# Designing an antibody Fv against a Hymenobacter plasmid stabilization protein

The target is a plasmid stabilization protein from Hymenobacter.

Target sequence: MAKITFTLGARDDLHQLHEYLTQTSPAYAERLLDKIISRVDALHQFPQMGWTLPEAPGDQLLRELLEGSYRIIYEVLPNDRILILKIHHTSRPLPDLSQL

Starting Fv: VH: DVQLQESGPSLVKPSQTLSLTCSVTGDSVTSDIWSWIRKFPGNRLEYMGYVDPSGNTKYNPSLKSRISITRDTSKNQYYLDLNSVTTEDTATYYCANNDLDYWGQGTLVTVSA VL: DIVLTQSPATLSVTPGNSVSLSCRASQSVVRFLHWYQQKSHESPRLLIKYASTRESGIPSRFSGSGSGTDFTLSINSVETEDFGMYFCQQDLTFPLTFGGGTKLEIK

Co-folded model of the target and the binder:
């Protein structure tokens, strides 16, 4: 089964999201982050289930999963590794992914 | 397989700088985030800080400006410097990767006059 | 900093019995809560990540549960190799923090 790692950038995205949403709805914030983690957990068994991401820089093959209005940007690496790079709201343009 | 190994002195005098090396094999020091953690007598663990692939660092505020983490990409090593040590810095020091699933064996550093 | 409080501090058990170890966070860590085992003279060993996901190679008698502030590590049918220290650790909020540990010892 694939090993899943959240980068510190992706953890920071989740932390900022949790802090933002907790200001108005702590219960929703908890549920959303739980759903995002559960969506990612499916990658243990199906690492290539996400769609390929055309915005990917250079030769980097990035994929995405959707959970609600959030894009979960990830990369499948050699040796059954998966790197979660970014949690991003669908209504905002993606940042420069080469800096992740 | 990532392997980490700490090295450095086992005894440091108060007011000196504690300097440790972590040697990394099986991965590049520039391809992950690398951490230092210490375990005090009495089993309390403290996360000290990290260095990232761009060379940026982040340190536990409890250590203030005493801590410095650097790296040497040509040797595939990263380093801990802890300035102005006291006996309260006596601990087993570990290096580890970002996920904290690969740890070095740990090195006991005693700070004593 | 997020404080992780583990209880009990020491847990004496006869091999073959089951135990539960508690970790409580001072504020929600969602599921960014991980469990480690450390035996004498060894480095910490990751057992459970994200509250409930067993690390590769960890026996199925280990399981984790919880979310938010209350977390449990369960060991079903404790074996002699399981005695040692157990730590919880959070990595949602920097600095990363560890609980004070639970010592699992033979009764």
């Amino acid at each position: 089964m694939a090993k899943i790692t959240f980068t510190l950038g992706a953890r920071d995205d989740l932390h900022q999201l949790h802090e933002y949403l907790t200001q108005t709805s702590p219960a929703y914030a908890e549920r959303l982050l739980d759903k995002i983690i559960s969506r990612v957990d499916a990658l243990h068994q199906f690492p290539q289930m996400g769609w390929t991401l055309p915005e990917a820089p250079g030769d980097q093959l990035l994929r995405e999963l959707l959970e609600g209005s959030y894009r979960i940007i990830y990369e499948v690496l050699p040796n059954d590794r998966i790197l979660i790079l970014k949690i991003h709201h669908t209504s905002r343009p993606l940042p420069d992914l080469s800096q992740l | 397989d990532v392997q980490l190994q700490e090295s450095g002195p086992s005894l440091v005098k108060p007011s000196q700088t504690l300097s440790l090396t972590c040697s990394v094999t099986g991965d590049s020091v520039t391809s992950d985030i690398w951490s230092w953690i210490r375990k005090f007598p009495g089993n309390r663990l403290e996360y000290m800080g990290y260095v990232d692939p761009s060379g940026n660092t982040k340190y536990n505020p409890s250590l203030k400006s005493r801590i410095s983490i650097t790296r040497d990409t040509s040797k595939n090593q990263y380093y801990l410097d802890l300035n102005s040590v006291t006996t309260e810095d006596t601990a087993t020091y570990y290096c580890a990767n970002n996920d904290l699933d690969y740890w070095g064996q740990g090195t006991l550093v005693t700070v004593s006059a | 900093d997020i404080v992780l409080t583990q209880s009990p501090a020491t847990l004496s058990v006869t091999p073959g019995n089951s135990v539960s170890l508690s970790c409580r966070a001072s504020q929600s860590v969602v599921r960014f809560l991980h469990w480690y085992q450390q035996k004498s003279h060894e480095s910490p060993r990751l057992l459970i990540k994200y509250a409930s996901t067993r690390e590769s190679g960890i026996p199925s008698r280990f399981s984790g549960s919880g979310s938010g502030t209350d977390f449990t590590l369960s060991i079903n049918s404790v074996e002699t190799e399981d005695f040692g220290m157990y730590f919880c650790q959070q990595d949602l909020t920097f600095p990363l923090t560890f609980g004070g540990g639970t010592k699992l010892e033979i009764k």

The site combines a strand, Lys3 to Phe6, with helical surfaces spanning Leu8 to His18 and Glu30 to His44. Binder residues carry H: or L: for the heavy or light chain, each numbered sequentially; target residues have no prefix. Every structure and outcome here comes from computation, and none has been checked by experiment. Each round modifies the reference, the best design so far.

1. What follows from swapping H: tyrosine 50 to isoleucine, L: serine 28 to lysine and L: phenylalanine 32 to tryptophan? Binding is predicted to weaken. H:Tyr50 in CDR-H2 rests on Leu8, while in CDR-L1, L:Ser28 hydrogen-bonds to Glu30 and L:Phe32 meets Leu14 and Ile37. Tryptophan may be too bulky there, but the variant cannot be placed reliably.

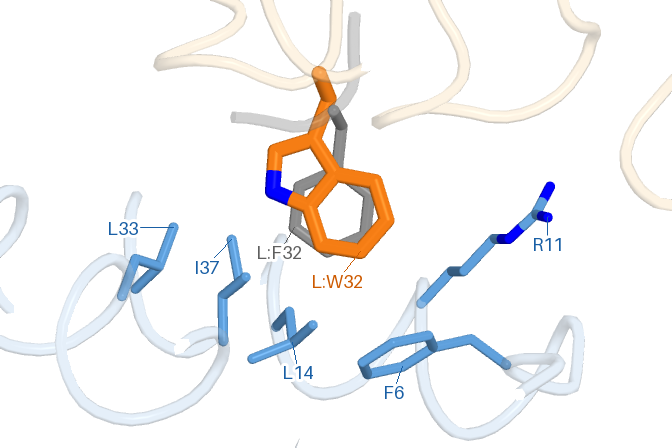
L: phenylalanine 32 to tryptophan near Leu14 and Ile37, with the old side chain gray, the new one orange and target residues blue. Each close-up shows one of several predicted models, with close polar atoms joined by dashes; the text goes by what most predictions agree on, which may be fewer bonds.

2. What about L: valine 30 to isoleucine with L: leucine 92 to phenylalanine? The pair is predicted to strengthen binding and becomes the reference. L:Ile30 keeps Leu33 and trades His18 for Ile37. In CDR-L3, L:Phe92 reaches beyond His15 to Leu14, His18 and Leu33, although L:Thr93 stops packing on His15. The larger nonpolar groups probably cover the helices better.

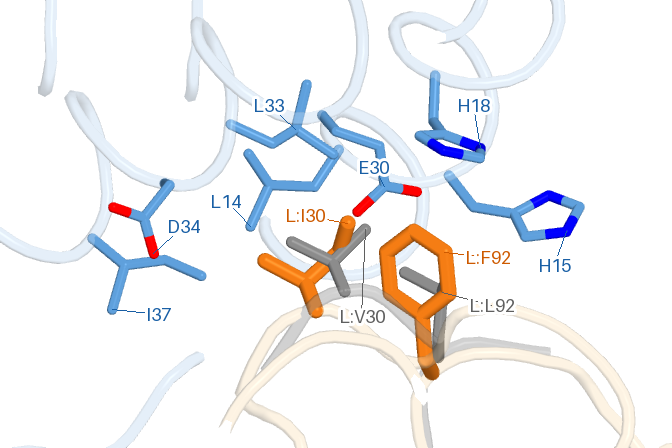
L: valine 30 to isoleucine and L: leucine 92 to phenylalanine among Leu14, His15, His18, Leu33 and Ile37.

3. How do H: aspartate 99 to glutamate, L: arginine 31 to tyrosine and L: phenylalanine 32 to tyrosine fare? They are predicted to weaken binding greatly. H:Asp99 in CDR-H3 hydrogen-bonds to Thr5, and L:Arg31 in CDR-L1 forms a salt bridge with Asp34 and hydrogen bonds to its backbone and Ser38. Tyrosine cannot supply that charge, though without a dependable pose the cause stays uncertain.

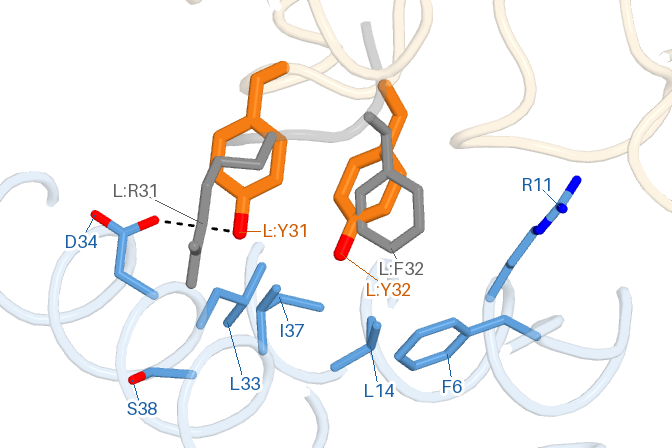
L: arginine 31 and L: phenylalanine 32, each to tyrosine, near Leu14, Asp34, Ile37 and Ser38.

4. What happens with L: arginine 31 to serine and L: aspartate 91 to tryptophan? A large weakening is predicted, and no convincing complex emerges. The swaps remove the charges that pair with Asp34 and, from CDR-L3, with Arg11. Either could be responsible.

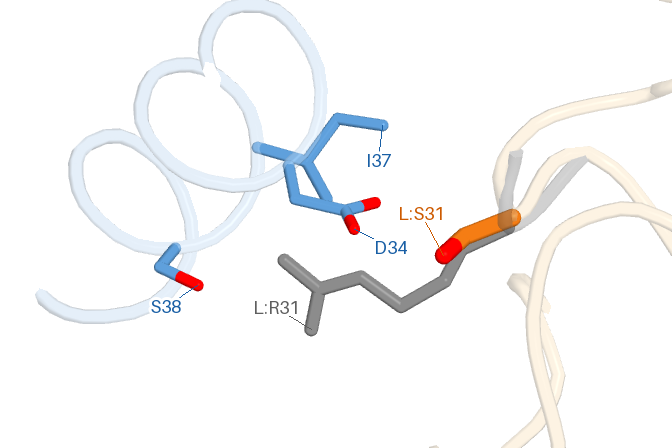
L: arginine 31 to serine beside Asp34, Ile37 and Ser38.

5. And H: aspartate 99 to glycine with L: aspartate 91 to glutamate? Predicted binding weakens sharply, leaving the pose unresolved. Glycine has no side chain to offer Thr5, and glutamate, though still acidic, may be too long for its place beside Arg11.

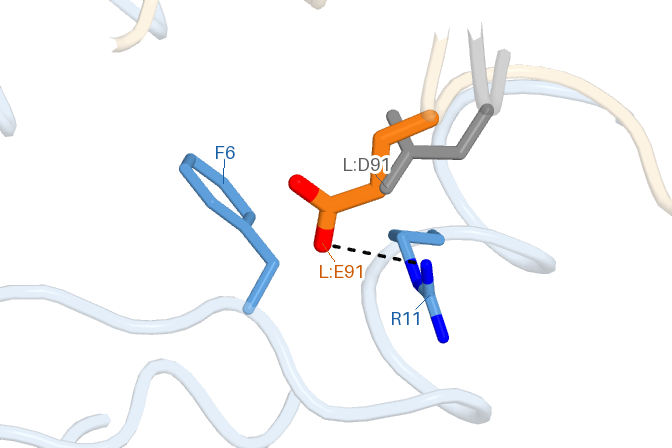
L: aspartate 91 to glutamate near Phe6 and Arg11.

6. What comes of L: phenylalanine 32 to lysine, L: tyrosine 50 to phenylalanine and L: threonine 53 to glutamine? The set is predicted to weaken binding severely, with no trustworthy pose. Lysine may bring a charge among Phe6, Leu14 and Ile37, close to the positive Arg11. In CDR-L2, L:Tyr50 hydrogen-bonds to the Phe6 backbone and would lose its hydroxyl, while L:Thr53 only grazes Asp41 and His44.

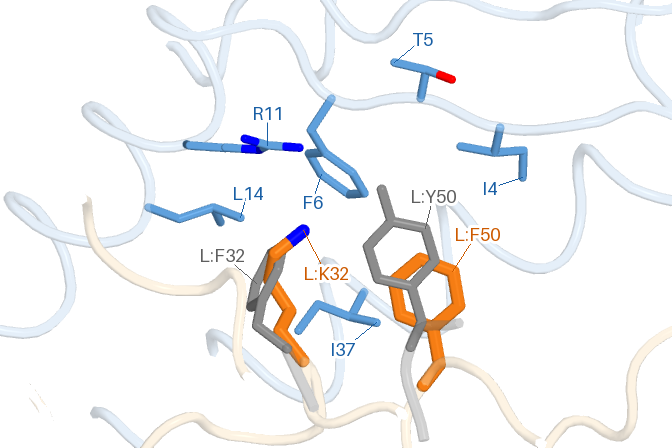
L: phenylalanine 32 to lysine and L: tyrosine 50 to phenylalanine around Phe6, Arg11, Leu14 and Ile37.

7. How does L: serine 28 to lysine do alongside L: arginine 31 to tryptophan? Much weaker binding is predicted. Lysine could in principle pair with Glu30, but tryptophan gives up the salt bridge to Asp34. The model finds no firm placement.

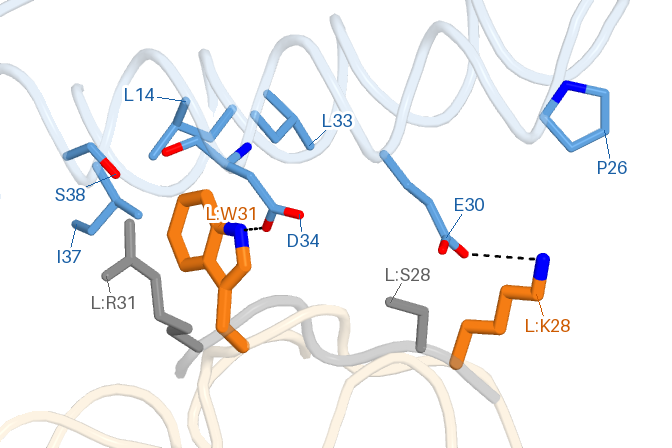
L: serine 28 to lysine and L: arginine 31 to tryptophan near Glu30, Asp34 and Ser38.

8. What results from H: proline 53 to glutamine, H: asparagine 98 to leucine and L: threonine 93 to lysine? These are predicted to strengthen binding and are carried forward. In CDR-H3, H:Leu98 replaces a hydrogen bond to Arg11 with packing against Leu8 and Arg11, and neighboring H:Asp99 gains a salt bridge to Arg11. L:Lys93 lies against His15, which threonine only brushed. H: position 53 in CDR-H2 makes no lasting contact either way. The added packing plausibly helps, but no swap is isolated.

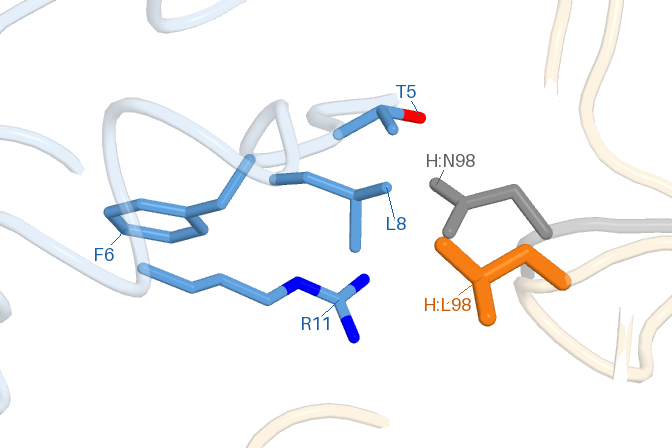
H: asparagine 98 to leucine beside Leu8 and Arg11.

9. What about H: isoleucine 33 to valine, L: phenylalanine 32 to valine and L: phenylalanine 94 to threonine? They are predicted to strengthen binding greatly, making a new reference. H:Val33 in CDR-H1 still meets Leu8, and L: position 94 in CDR-L3 has no steady contact before or after. L:Val32 gives up Phe6 and Leu14 and just skims Ile37, while L:Ile30 and L:Arg31 now pack against Asp34. Less bulk may let CDR-L1 settle closer, though the contacts hardly explain so large a gain.

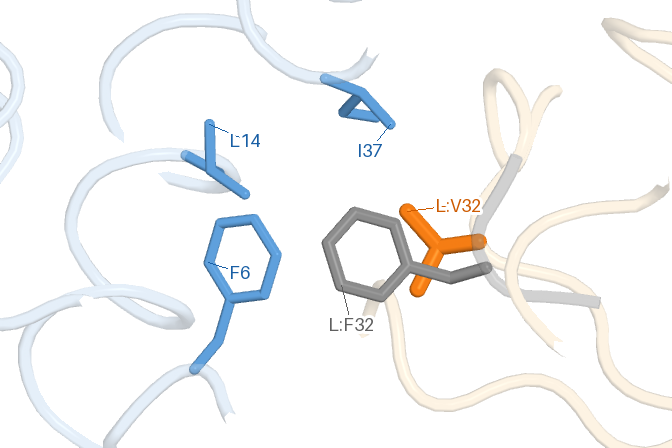
L: phenylalanine 32 to valine near Phe6, Leu14 and Ile37.

10. How do H: aspartate 99 to arginine, L: arginine 31 to lysine and L: aspartate 91 to glutamine perform? The prediction is a steep weakening, without a reliable pose. Arg11 loses its acidic partners and may face a like charge. Lysine stays positive but probably cannot reproduce arginine's hydrogen bonds around Asp34 and Ser38.

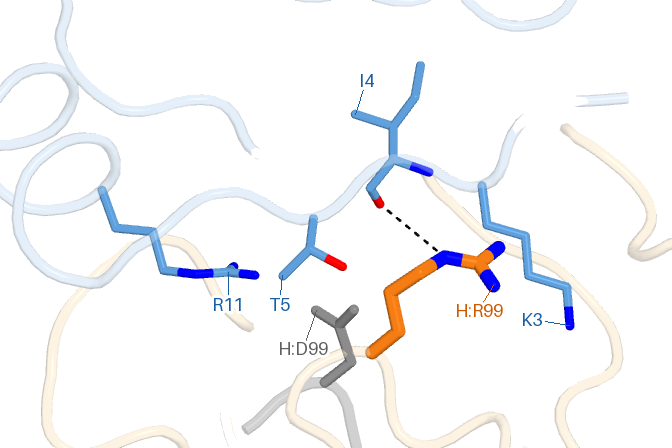
H: aspartate 99 to arginine near Lys3, Thr5 and Arg11.

11. What follows from H: leucine 98 to proline, H: aspartate 99 to serine and L: aspartate 91 to arginine? Binding is predicted to weaken drastically, and the pose is uncertain. Arg11 is again left without its acids, and proline may distort the loop that covers Leu8.

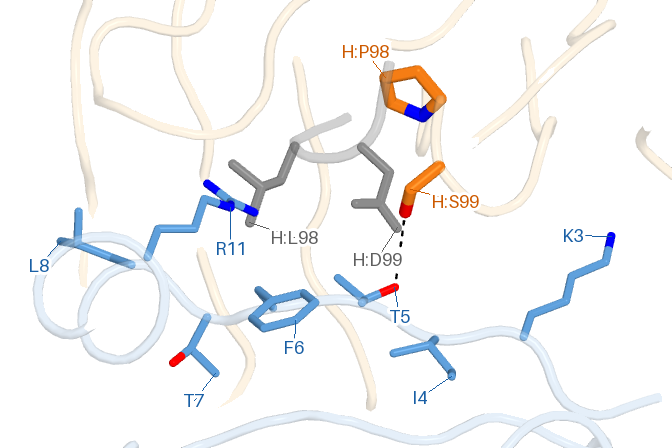
H: leucine 98 to proline and H: aspartate 99 to serine near Thr5, Leu8 and Arg11.

12. And L: arginine 31 to isoleucine, L: tyrosine 50 to tryptophan and L: threonine 53 to asparagine? Together they are predicted to weaken binding greatly. L:Trp50 retains Phe6 and Ile37, and L:Asn53 keeps the hydrogen bond to Asp41. L:Ile31, however, touches only Ile37, so losing Asp34 and Ser38 is the likeliest cause. The framework residue L:Lys49 also ends up near the like-charged Arg11.

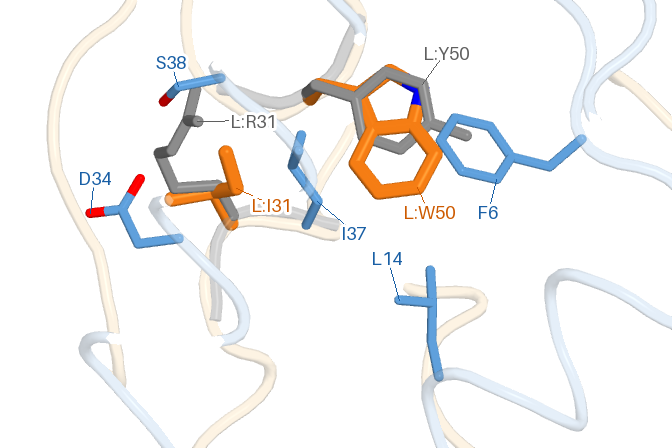
L: arginine 31 to isoleucine and L: tyrosine 50 to tryptophan near Phe6, Asp34, Ile37 and Ser38.

13. What happens with H: tyrosine 50 to arginine, H: tyrosine 102 to glutamine and L: aspartate 91 to serine? Predicted binding is essentially unchanged, and the reference stays. H:Arg50 still packs on Leu8, and H:Tyr102 in CDR-H3 had only a glancing contact with Lys3 to lose. L:Ser91 drops the salt bridge to Arg11, suggesting that it is dispensable while H:Asp99 remains, unless the other swaps compensate.

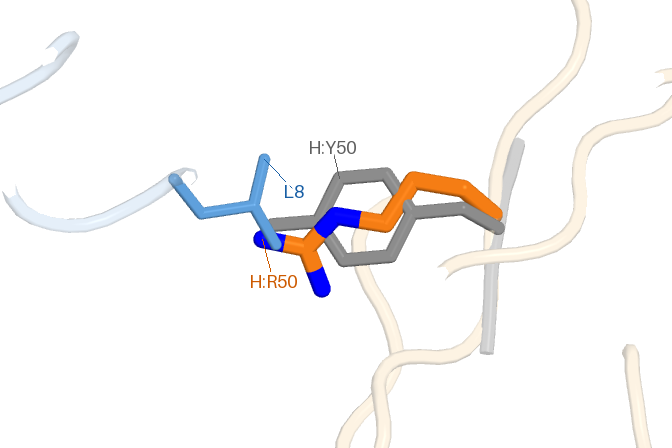
H: tyrosine 50 to arginine beside Leu8.

14. What comes of H: aspartate 99 to asparagine, H: aspartate 101 to tyrosine and L: aspartate 91 to leucine? A major weakening is predicted. H:Asn99 still touches Thr5 and L:Leu91 leans on Arg11, but their salt bridges are gone, as is the one from H:Asp101 in CDR-H3 to Lys3. The binder shifts and H:Leu98 leaves Leu8. A new pairing of L:Glu55 with Lys3 apparently cannot make up the loss.

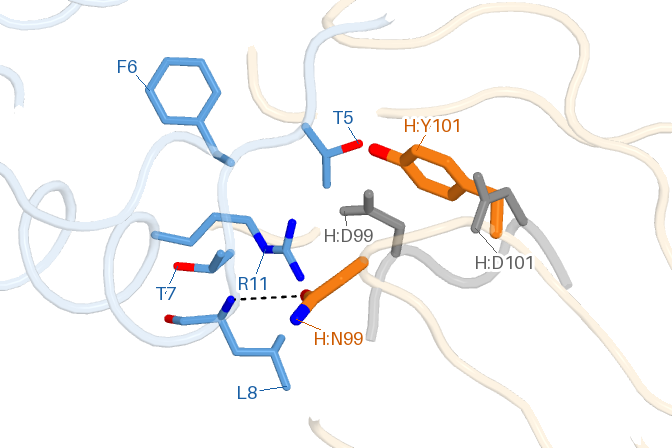
H: aspartate 99 to asparagine and H: aspartate 101 to tyrosine, with the old binder overlaid on the new pose and Thr5, Leu8 and Arg11 drawn.

15. How do H: tyrosine 102 to asparagine, L: aspartate 91 to tyrosine and L: phenylalanine 92 to tyrosine fare? They are predicted to weaken binding substantially. H:Asn102 gives up only a faint touch on Lys3, and L:Tyr92 keeps His15 and His18, adding a hydrogen bond to the latter. L:Tyr91 packs on Arg11 instead of pairing with it. Since serine was tolerated there, bulk may matter more than lost charge.

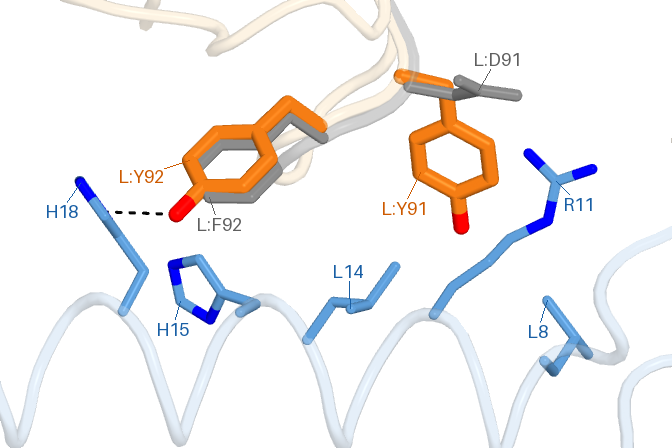
L: aspartate 91 and L: phenylalanine 92, each to tyrosine, near Arg11, His15 and His18.

16. What about H: tyrosine 50 to leucine, H: tyrosine 102 to arginine and L: phenylalanine 92 to serine? Weaker binding is predicted. H:Leu50 keeps Leu8 and H:Arg102 finds no steady partner, while L:Ser92 exchanges packing on His15 and His18 for a backbone hydrogen bond to His18. The pose moves, pairing H:Lys58 with Asp12 and L:Asp91 with His15 but pulling L:Lys93 off His15. The new polar contacts seem not to replace the ring.

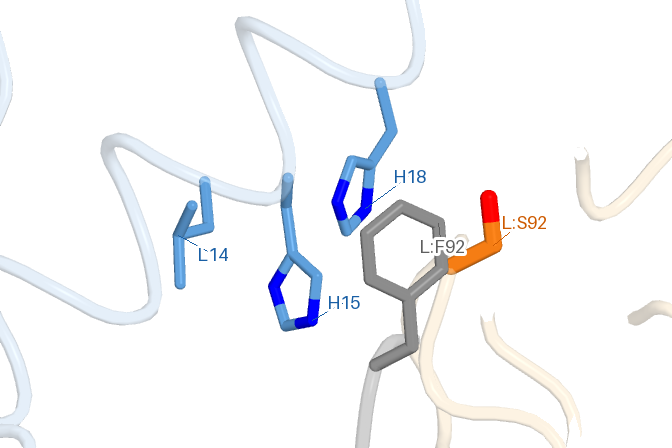
L: phenylalanine 92 to serine near Leu14, His15 and His18.

17. What results from L: serine 28 to asparagine, L: arginine 31 to tyrosine and L: phenylalanine 92 to leucine? Predicted binding weakens greatly, with no credible pose. The swaps alter the partner of Glu30, remove the charge facing Asp34 and take the ring off His15 and His18. Earlier rounds make the lost arginine the main suspect.

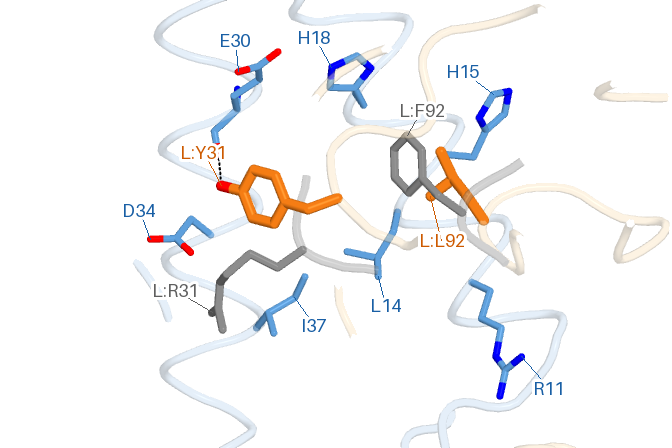
L: arginine 31 to tyrosine and L: phenylalanine 92 to leucine near His15, His18, Asp34 and Ile37.

The best design is the reference from round 9, which also carries the swaps of rounds 2 and 8. It is predicted to bind far more strongly than the start, through a confidently modelled interface.

Final Fv: VH: DVQLQESGPSLVKPSQTLSLTCSVTGDSVTSDVWSWIRKFPGNRLEYMGYVDQSGNTKYNPSLKSRISITRDTSKNQYYLDLNSVTTEDTATYYCANLDLDYWGQGTLVTVSA VL: DIVLTQSPATLSVTPGNSVSLSCRASQSVIRVLHWYQQKSHESPRLLIKYASTRESGIPSRFSGSGSGTDFTLSINSVETEDFGMYFCQQDFKTPLTFGGGTKLEIK

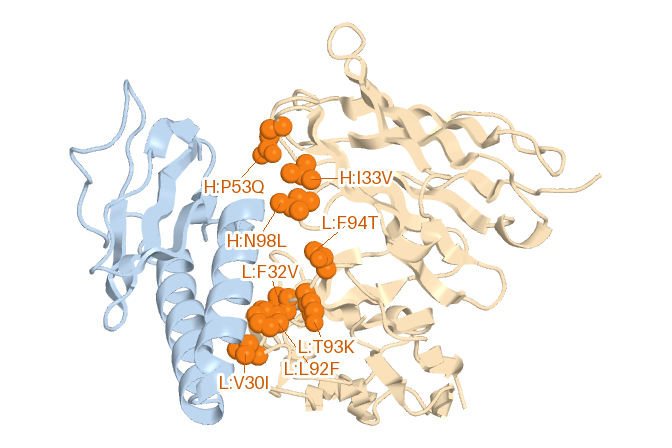
The final complex, with the target pale blue, the binder pale orange and side chains that differ from the start as orange spheres.

What does this target want? The predictions favor L:Arg31 facing Asp34 and Ser38, and H:Asp99 between Thr5 and Arg11. Every variant replacing either fares far worse, though always with other swaps present. They also favor keeping H:Asp101 opposite Lys3 and a compact side chain, aspartate or possibly serine, at L: position 91 beside Arg11.

Around these polar contacts, the favored packing comes from L:Ile30 on Leu33 and Ile37, L:Phe92 and L:Lys93 on His15, and H:Leu98, H:Val33 and H:Tyr50 on Leu8. L:Tyr50 covers Phe6, while L:Ser28 and L:Thr53 hydrogen-bond to Glu30 and Asp41. Valine is favored at L: position 32. The predictions argue against large side chains at L: positions 32 and 91, and against stripping the acids from Arg11 or adding positive charge beside it.